Shaping a nanobody against a DUF4406 protein

How do you cover a surface where greasy side chains sit right beside charges and backbone groups that need polar partners? That is the problem posed by our target, a DUF4406 domain-containing protein from Sphingobacteriaceae. Every structure and binding effect here is computed, not measured.

Here is the target: MNKPKLYISGAITGKPDLNRTKFANATKTFRDLGYIVVNPHEICYDLKEDEWNQCMRRCIIALMDCDTVILLDDWQSSTGATVEYQLAFGIGMEVFNIDLFLKCIQP

And here is the starting nanobody: EVQLVESGGGLVQPGGSLRLSCAASGGTSRNNAMGWFRQAPGKEREFVAAILRRWGTTAYADSVKGRFTISADNSKNTAYLQMNSLKPEDTAVYYCAKYSGPDGIDWGQGTLVTVSS

Predicted structure:
């Protein structure tokens, strides 16, 4: 096994359709390359919009089982993504912006 | 601040081999991905190979697949590029890259590889 498990982190709240397409596109890109990918929208598929705290808790649990956080380009505007970044950094996970990570794994 | 020390470049005949080394030190990044790029005269810097050092995951440009091998010695914070079956079109300055930040690359000073009869 020579591939990290990836967690996709980015802005959700206040975005059109909660950025579902942006997360899905990133997820598909890495899955097509053979990576195991956690997409927060898949973790929280059954939760209503006012259940944000429950979604965050599930996502943090899933994040802690991942190896690498992939940051979408709009992540800095998100309280949730900022929490995920700080947690990942604090426990020694690798963290990359999506464009930089793609340069590491795809010519 | 990250420091990258490259070595191993030189002049070699077509079909020959060289091994490049890049030792990394300094910096606070937990990212351990490293790679090699090259730039021939009059051309843009192009990707050659990369390794996710924690995982051993590698990627190669199509032009070097089967001829070049990237590897790492994590105890020495060092990446290596074994270049076999060298061709004149491999002539370039080879730059070590460390993927240190979420969106930043630190570069070495470059080492010249010349493949010529």
């Amino acid at each position: 096994m020579n591939k990290p498990k990836l967690y996709i982190s980015g802005a959700i709240t206040g975005k059109p359709d909660l950025n579902r397409t942006k997360f899905a596109n990133a997820t598909k890109t890495f899955r097509d390359l053979g990576y195991i990918v956690v997409n927060p929208h898949e973790i929280c598929y059954d939760l209503k919009e006012d259940e944000w705290n429950q979604c965050m808790r599930r996502c943090i649990i899933a994040l802690m089982d991942c190896d690498t956080v992939i940051l979408l380009d709009d992540w800095q505007s998100s309280t949730g993504a900022t929490v995920e970044y700080q947690l990942a950094f604090g426990i020694g996970m690798e963290v990359f912006n999506i464009d930089l990570f793609l340069k590491c794994i795809q010519p | 601040e990250v420091q990258l020390v490259e070595s191993g470049g030189g002049l070699v005949q077509p079909g020959g081999s060289l091994r490049l080394s890049c030792a990394a030190s300094g910096g606070t990044s937990r990212n351990n991905a490293m790679g090699w790029f090259r730039q021939a005269p009059g051309k843009e810097r192009e990707f050659v190979a990369a390794i996710l050092r924690r995982w051993g995951t590698t990627a190669y440009a199509d032009s070097v697949k089967g001829r070049f091998t990237i590897s790492a010695d994590n105890s020495k914070n060092t990446a290596y590029l074994q270049m076999n079956s060298l061709k004149p079109e491999d002539t370039a300055v080879y730059y070590c890259a460390k993927y240190s930040g979420p969106d930043g690359i630190d570069w070495g000073q470059g080492t010249l590889v010349t493949v010529s009869s």

Numbering is sequential along each chain, with no antibody scheme. Each variant is built on the best design so far, our baseline, and substitutions are always in the binder.

We begin with T57I/G101S. In CDR2, T57 hydrogen-bonds to the backbone of target N2; in CDR3, G101 grazes target V95 and L100. What follows is enhanced predicted binding, and both substitutions stay. I57 trades the hydrogen bond for contact with target K3, while S101 remains marginal. Added nonpolar contact may explain the gain, though neither substitution is tested alone.

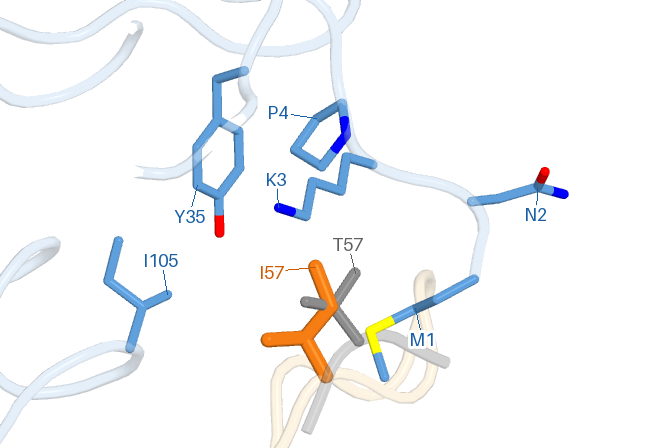
T57I near target N2, K3 and Y35, with the old side chain gray, the new one orange and target residues blue. Each close-up shows one of several predicted models, with close polar atoms joined by dashes; the text counts only contacts that most of the models share.

Now look at R30G/P102L. R30, in CDR1, touches target G92. P102 meets target L71, Y85, V95 and F96, and pairs backbones with N97. The prediction is much weaker binding. L102 touches target W75 and Y85, but the backbone bond disappears, as does another to target E94. Proline's rigidity may help align CDR3.

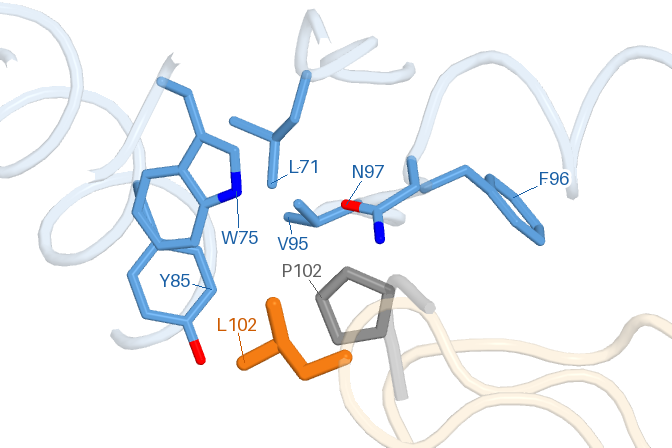
P102L beside target W75, Y85 and N97.

In N31G/L52F, the original asparagine touches target E94 and F96 and hydrogen-bonds to the V95 backbone, while the leucine nestles against target F101, C104 and I105. This variant seems, in the model, to bind far less strongly, with no reliable placement. Glycine cannot supply that side-chain bond, and phenylalanine may fit poorly.

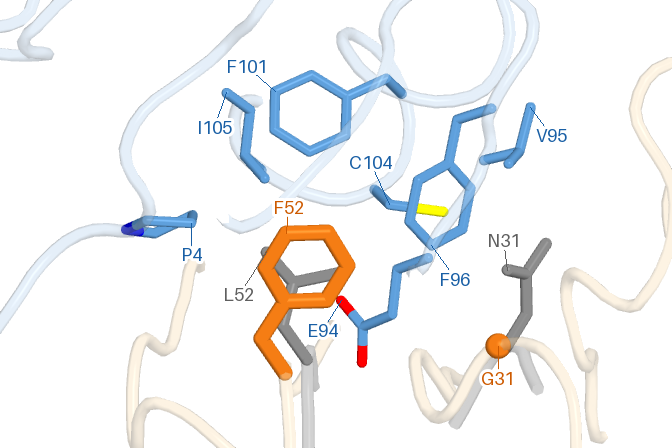
N31G/L52F with target V95, F96, F101 and C104.

The binder is next changed by R30S/N32R/S101A. R30 contacts target G92, the N32 backbone bonds to target E94, and S101 brushes target L100. Predicted binding improves, making this our baseline. Positions 30 and 32 keep their contacts, and A101 settles against target F89 and V95, although P102 loses some packing. The methyl group plausibly suits this nonpolar spot, but credit belongs to the set.

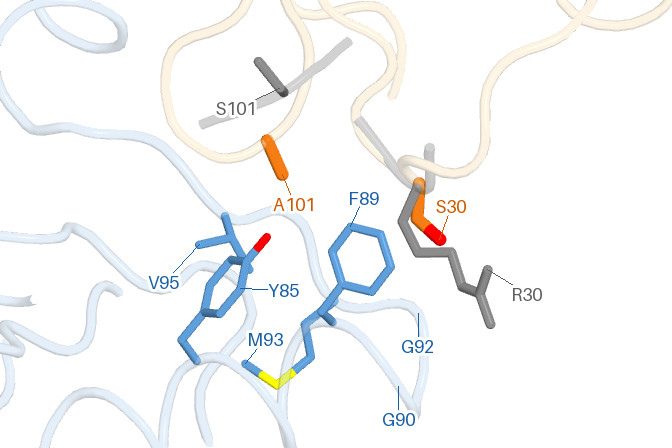
R30S/S101A with target F89, G92 and V95.

Consider A50F/W55N, both in CDR2. A50 touches target C104; W55 spans target N2, K3, P4 and D67 and hydrogen-bonds to E94. The computed verdict is sharply reduced binding, without a dependable structure. Phenylalanine may crowd the helix, and asparagine cannot match tryptophan's broad face.

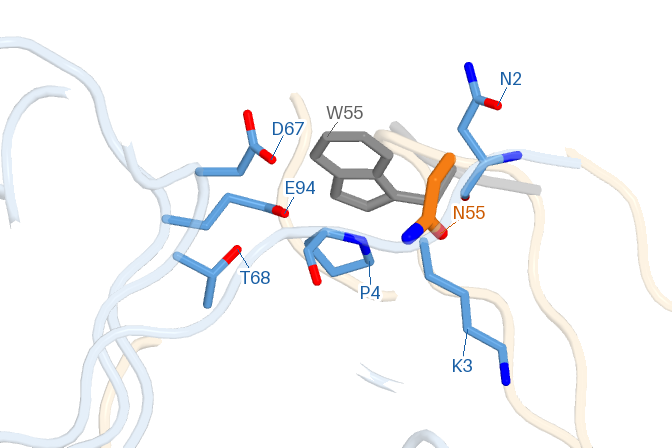
W55N, laid onto the earlier design's pose, near target N2, P4, D67 and E94.

With S30V/I105R, we replace a serine touching target G92 and a CDR3 isoleucine resting on target L100. This variant is expected to bind far more weakly. V30 keeps its contact, but R105 scarcely reaches L100, and A101 loses target F89. A charged side chain probably partners that leucine poorly.

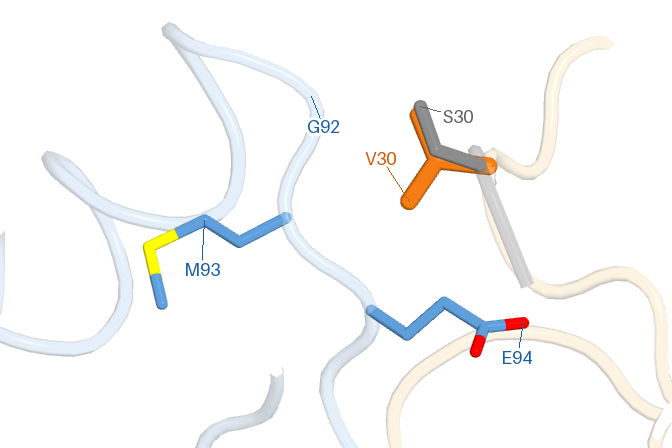
S30V beside target G92, M93 and E94.

L52D/R54E changes the leucine lying against target F101, C104 and I105, and an arginine that touches target E94 and bonds to the G92 backbone. Severe impairment follows in the prediction, and the arrangement becomes uncertain. Likely costs are burying a charge against a hydrophobic helix and putting an acid beside target E94.

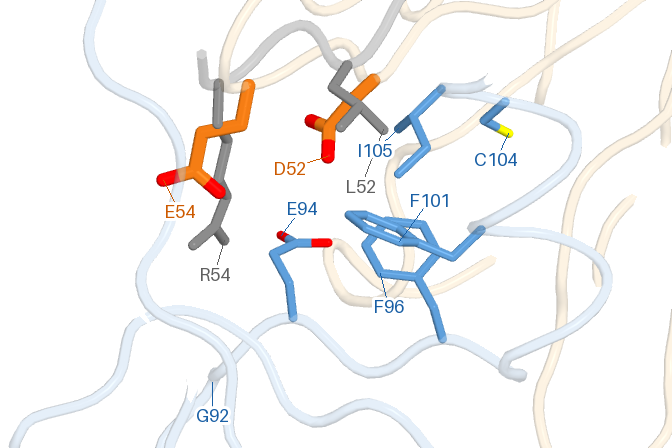
L52D/R54E with target E94, F101 and C104.

Take N31R/W55Q/G104M. N31 bonds to the target V95 backbone, W55 covers the target's N-terminal residues, and G104 skims target L100. The forecast is much poorer binding. No trustworthy complex emerges, so blame is hard to assign, though two well-connected side chains go at once.

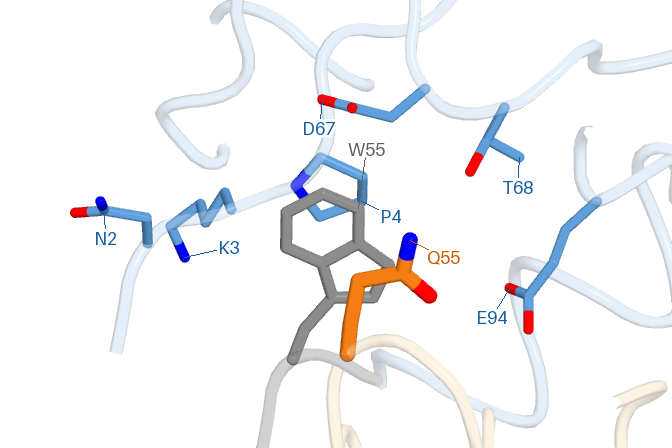
W55Q near target N2, K3, P4 and D67.

N31A/A101I/P102Q replaces that same asparagine, the alanine against target F89 and V95, and the proline now against target W75 and Y85. Modelled binding appears far weaker, with no settled orientation. Alanine lacks asparagine's amide, and the larger CDR3 residues may not fit.

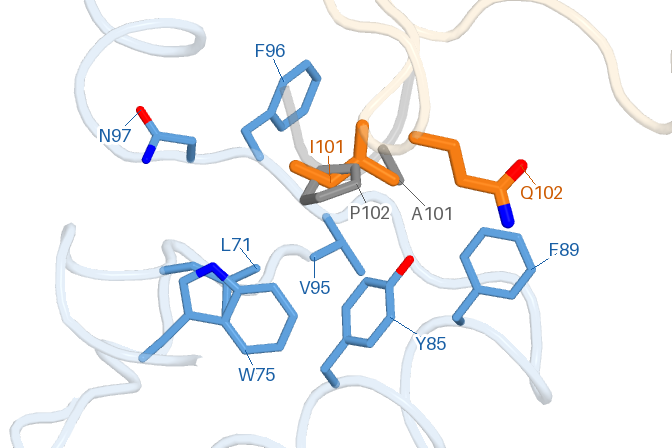
A101I/P102Q, laid onto the earlier design's pose, near target W75, Y85, F89 and V95.

We return to CDR2 with L52V/R54N, where L52 meets the target's C-terminal helix and R54 meets target G92 and E94. The result is a large predicted loss, and the binder cannot be placed with confidence. No acid is introduced this time, which suggests that leucine's shape, or arginine's reach and charge, matters in itself.

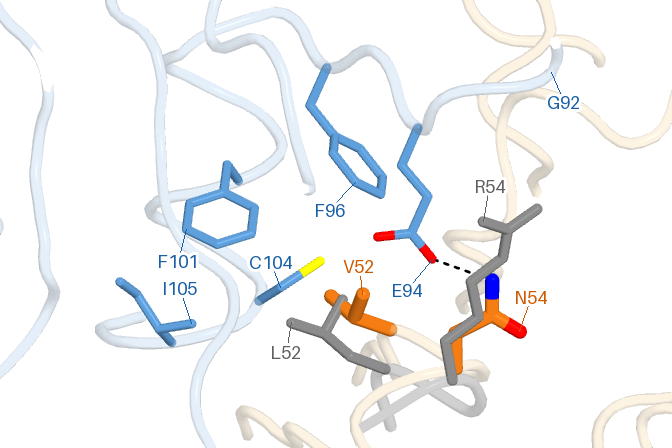
L52V/R54N with target G92, E94, F101 and C104.

Turn to L52Y/S100Y/I105L. L52 sits on that helix, while the binder's S100 grazes target L100 and its I105 rests against it. The prediction is greatly reduced binding, with the geometry unresolved. The tyrosines may be too bulky, and the milder I105L cannot be judged separately.

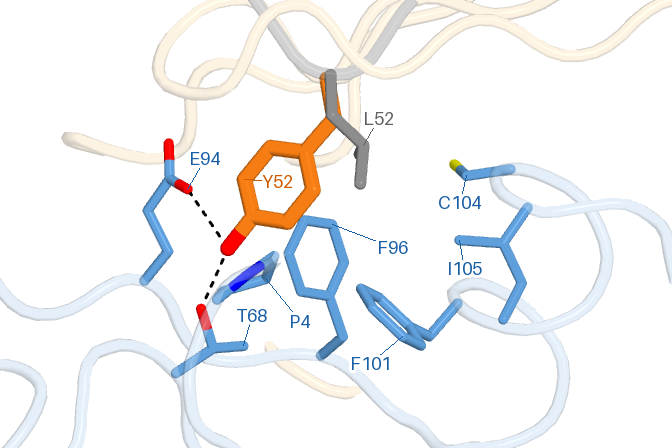
L52Y among target F96, F101, C104 and I105.

In N31R/A59S, the asparagine starts against target E94, V95 and F96, and the CDR2 alanine against target I105 and P107. This variant appears, by computation, to bind much less strongly. S59 gains hydrogen bonds to the backbone of target K103 and C104, but R31 hardly reaches the target and R32 loses its bond to E94. The new bonds apparently cannot make up for loosening CDR1.

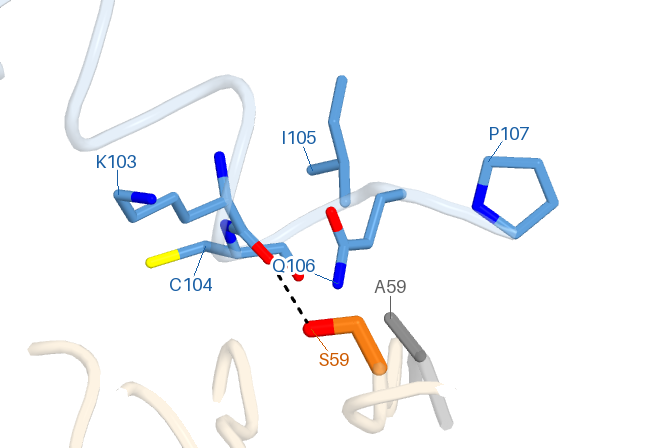
A59S beside target K103, C104, I105 and Q106.

N31S/P102A shrinks two residues that hydrogen-bond to the target backbone, at V95 and N97 respectively. What follows is a steep fall in predicted binding. Both bonds vanish and both new residues make only glancing contact. Serine is polar, but perhaps too short, and alanine lacks proline's constraining ring.

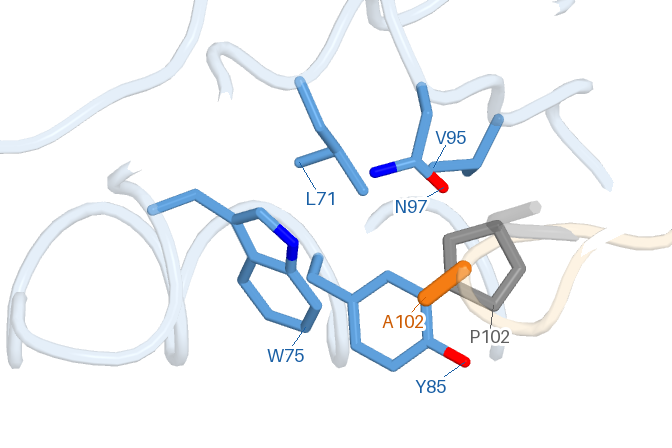
P102A with target W75, Y85 and N97.

Now consider R53M/Y99F. R53, in CDR2, has no consistent target contact; Y99, in CDR3, lies against target L100 and C104. The predicted call is stronger binding, so this becomes the baseline. F99 keeps those partners and M53 still has none. Elsewhere T28, framework F47 and L52 gain target F89, K103 and F96 respectively, while R54 loses its bond to target G92. Shedding a hydroxyl may suit this nonpolar patch, but the contacts do not settle the cause.

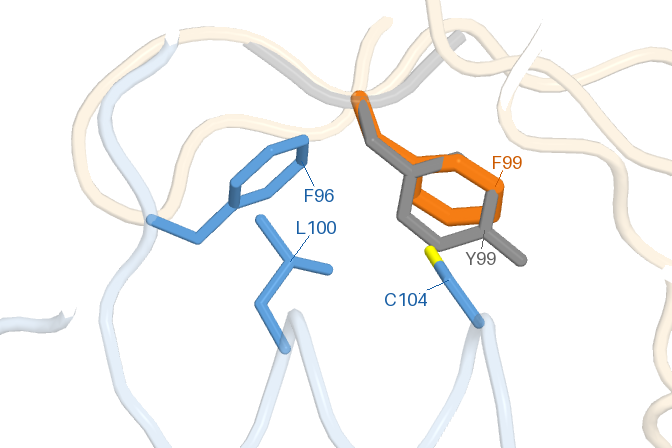
Y99F beside target F96, L100 and C104.

For R32I/D103S, we start with the R32 backbone bonded to target E94 and D103 touching target N97. This variant seems far weaker in predicted binding. I32 contacts target E94 and F96 but loses the backbone bond, neighbouring CDR1 contacts drop away, and S103 only brushes the target. The branched isoleucine may shift the loop.

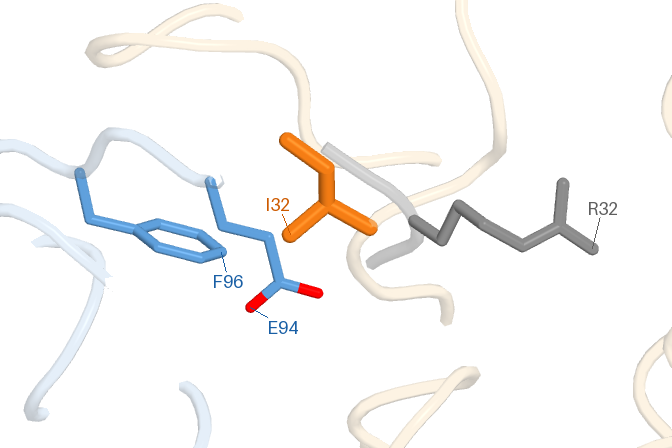
R32I with target E94 and F96.

T28R/F99G changes a CDR1 threonine touching target F89 and the ring against target L100 and C104. Predicted binding declines, and the baseline stands. R28 keeps the F89 contact and adds a hydrogen bond to its backbone, but G99 makes no lasting contact and R54 loses its salt bridge to target E94. Those losses probably outweigh the gains in CDR1.

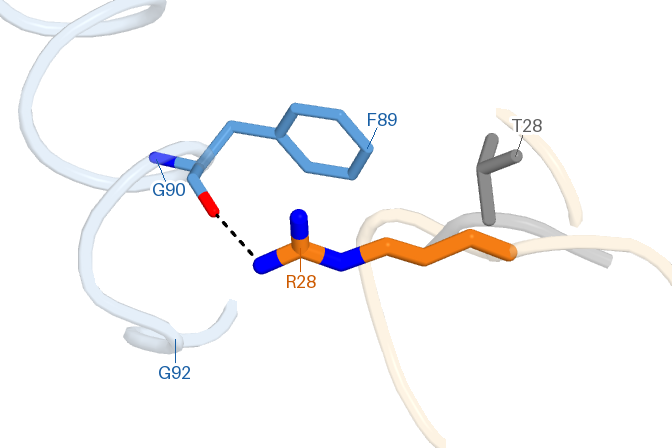
T28R near target F89, G90 and G92.

The best design therefore carries R30S/N32R/R53M/T57I/Y99F/G101A. It is predicted to bind far better than the starting nanobody, with a confidently modelled interface.

Here is its sequence: EVQLVESGGGLVQPGGSLRLSCAASGGTSSNRAMGWFRQAPGKEREFVAAILMRWGITAYADSVKGRFTISADNSKNTAYLQMNSLKPEDTAVYYCAKFSAPDGIDWGQGTLVTVSS

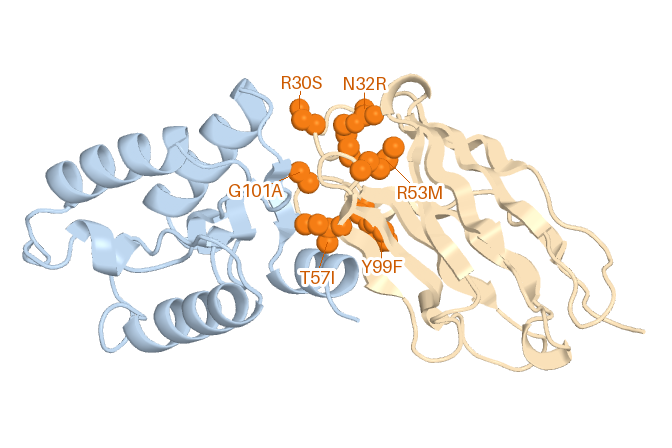
The whole final complex, with the target pale blue, the binder pale orange and side chains that differ from the start as orange spheres.

So what does this target want? Along its strand, the predictions favor hydrogen bonds: from the binder's N31 side chain to target V95, and from the backbones of binder R32 and P102 to target E94 and N97. Against its C-terminal helix, they favor fitted hydrophobic residues on the binder, with leucine at 52, phenylalanine at 99 and isoleucine at 105, beside a small alanine at 50. They also favor alanine at 101 against target F89, tryptophan at 55 and isoleucine at 57 by the target's N-terminus, and arginine at 54 opposite target E94.

These substitutions came in groups, so each preference is an inference. Still, the predictions advise against replacing binder N31, W55 or P102, putting charges or oversized rings against the hydrophobic helix, and giving up the strand's hydrogen bonds for new contacts elsewhere.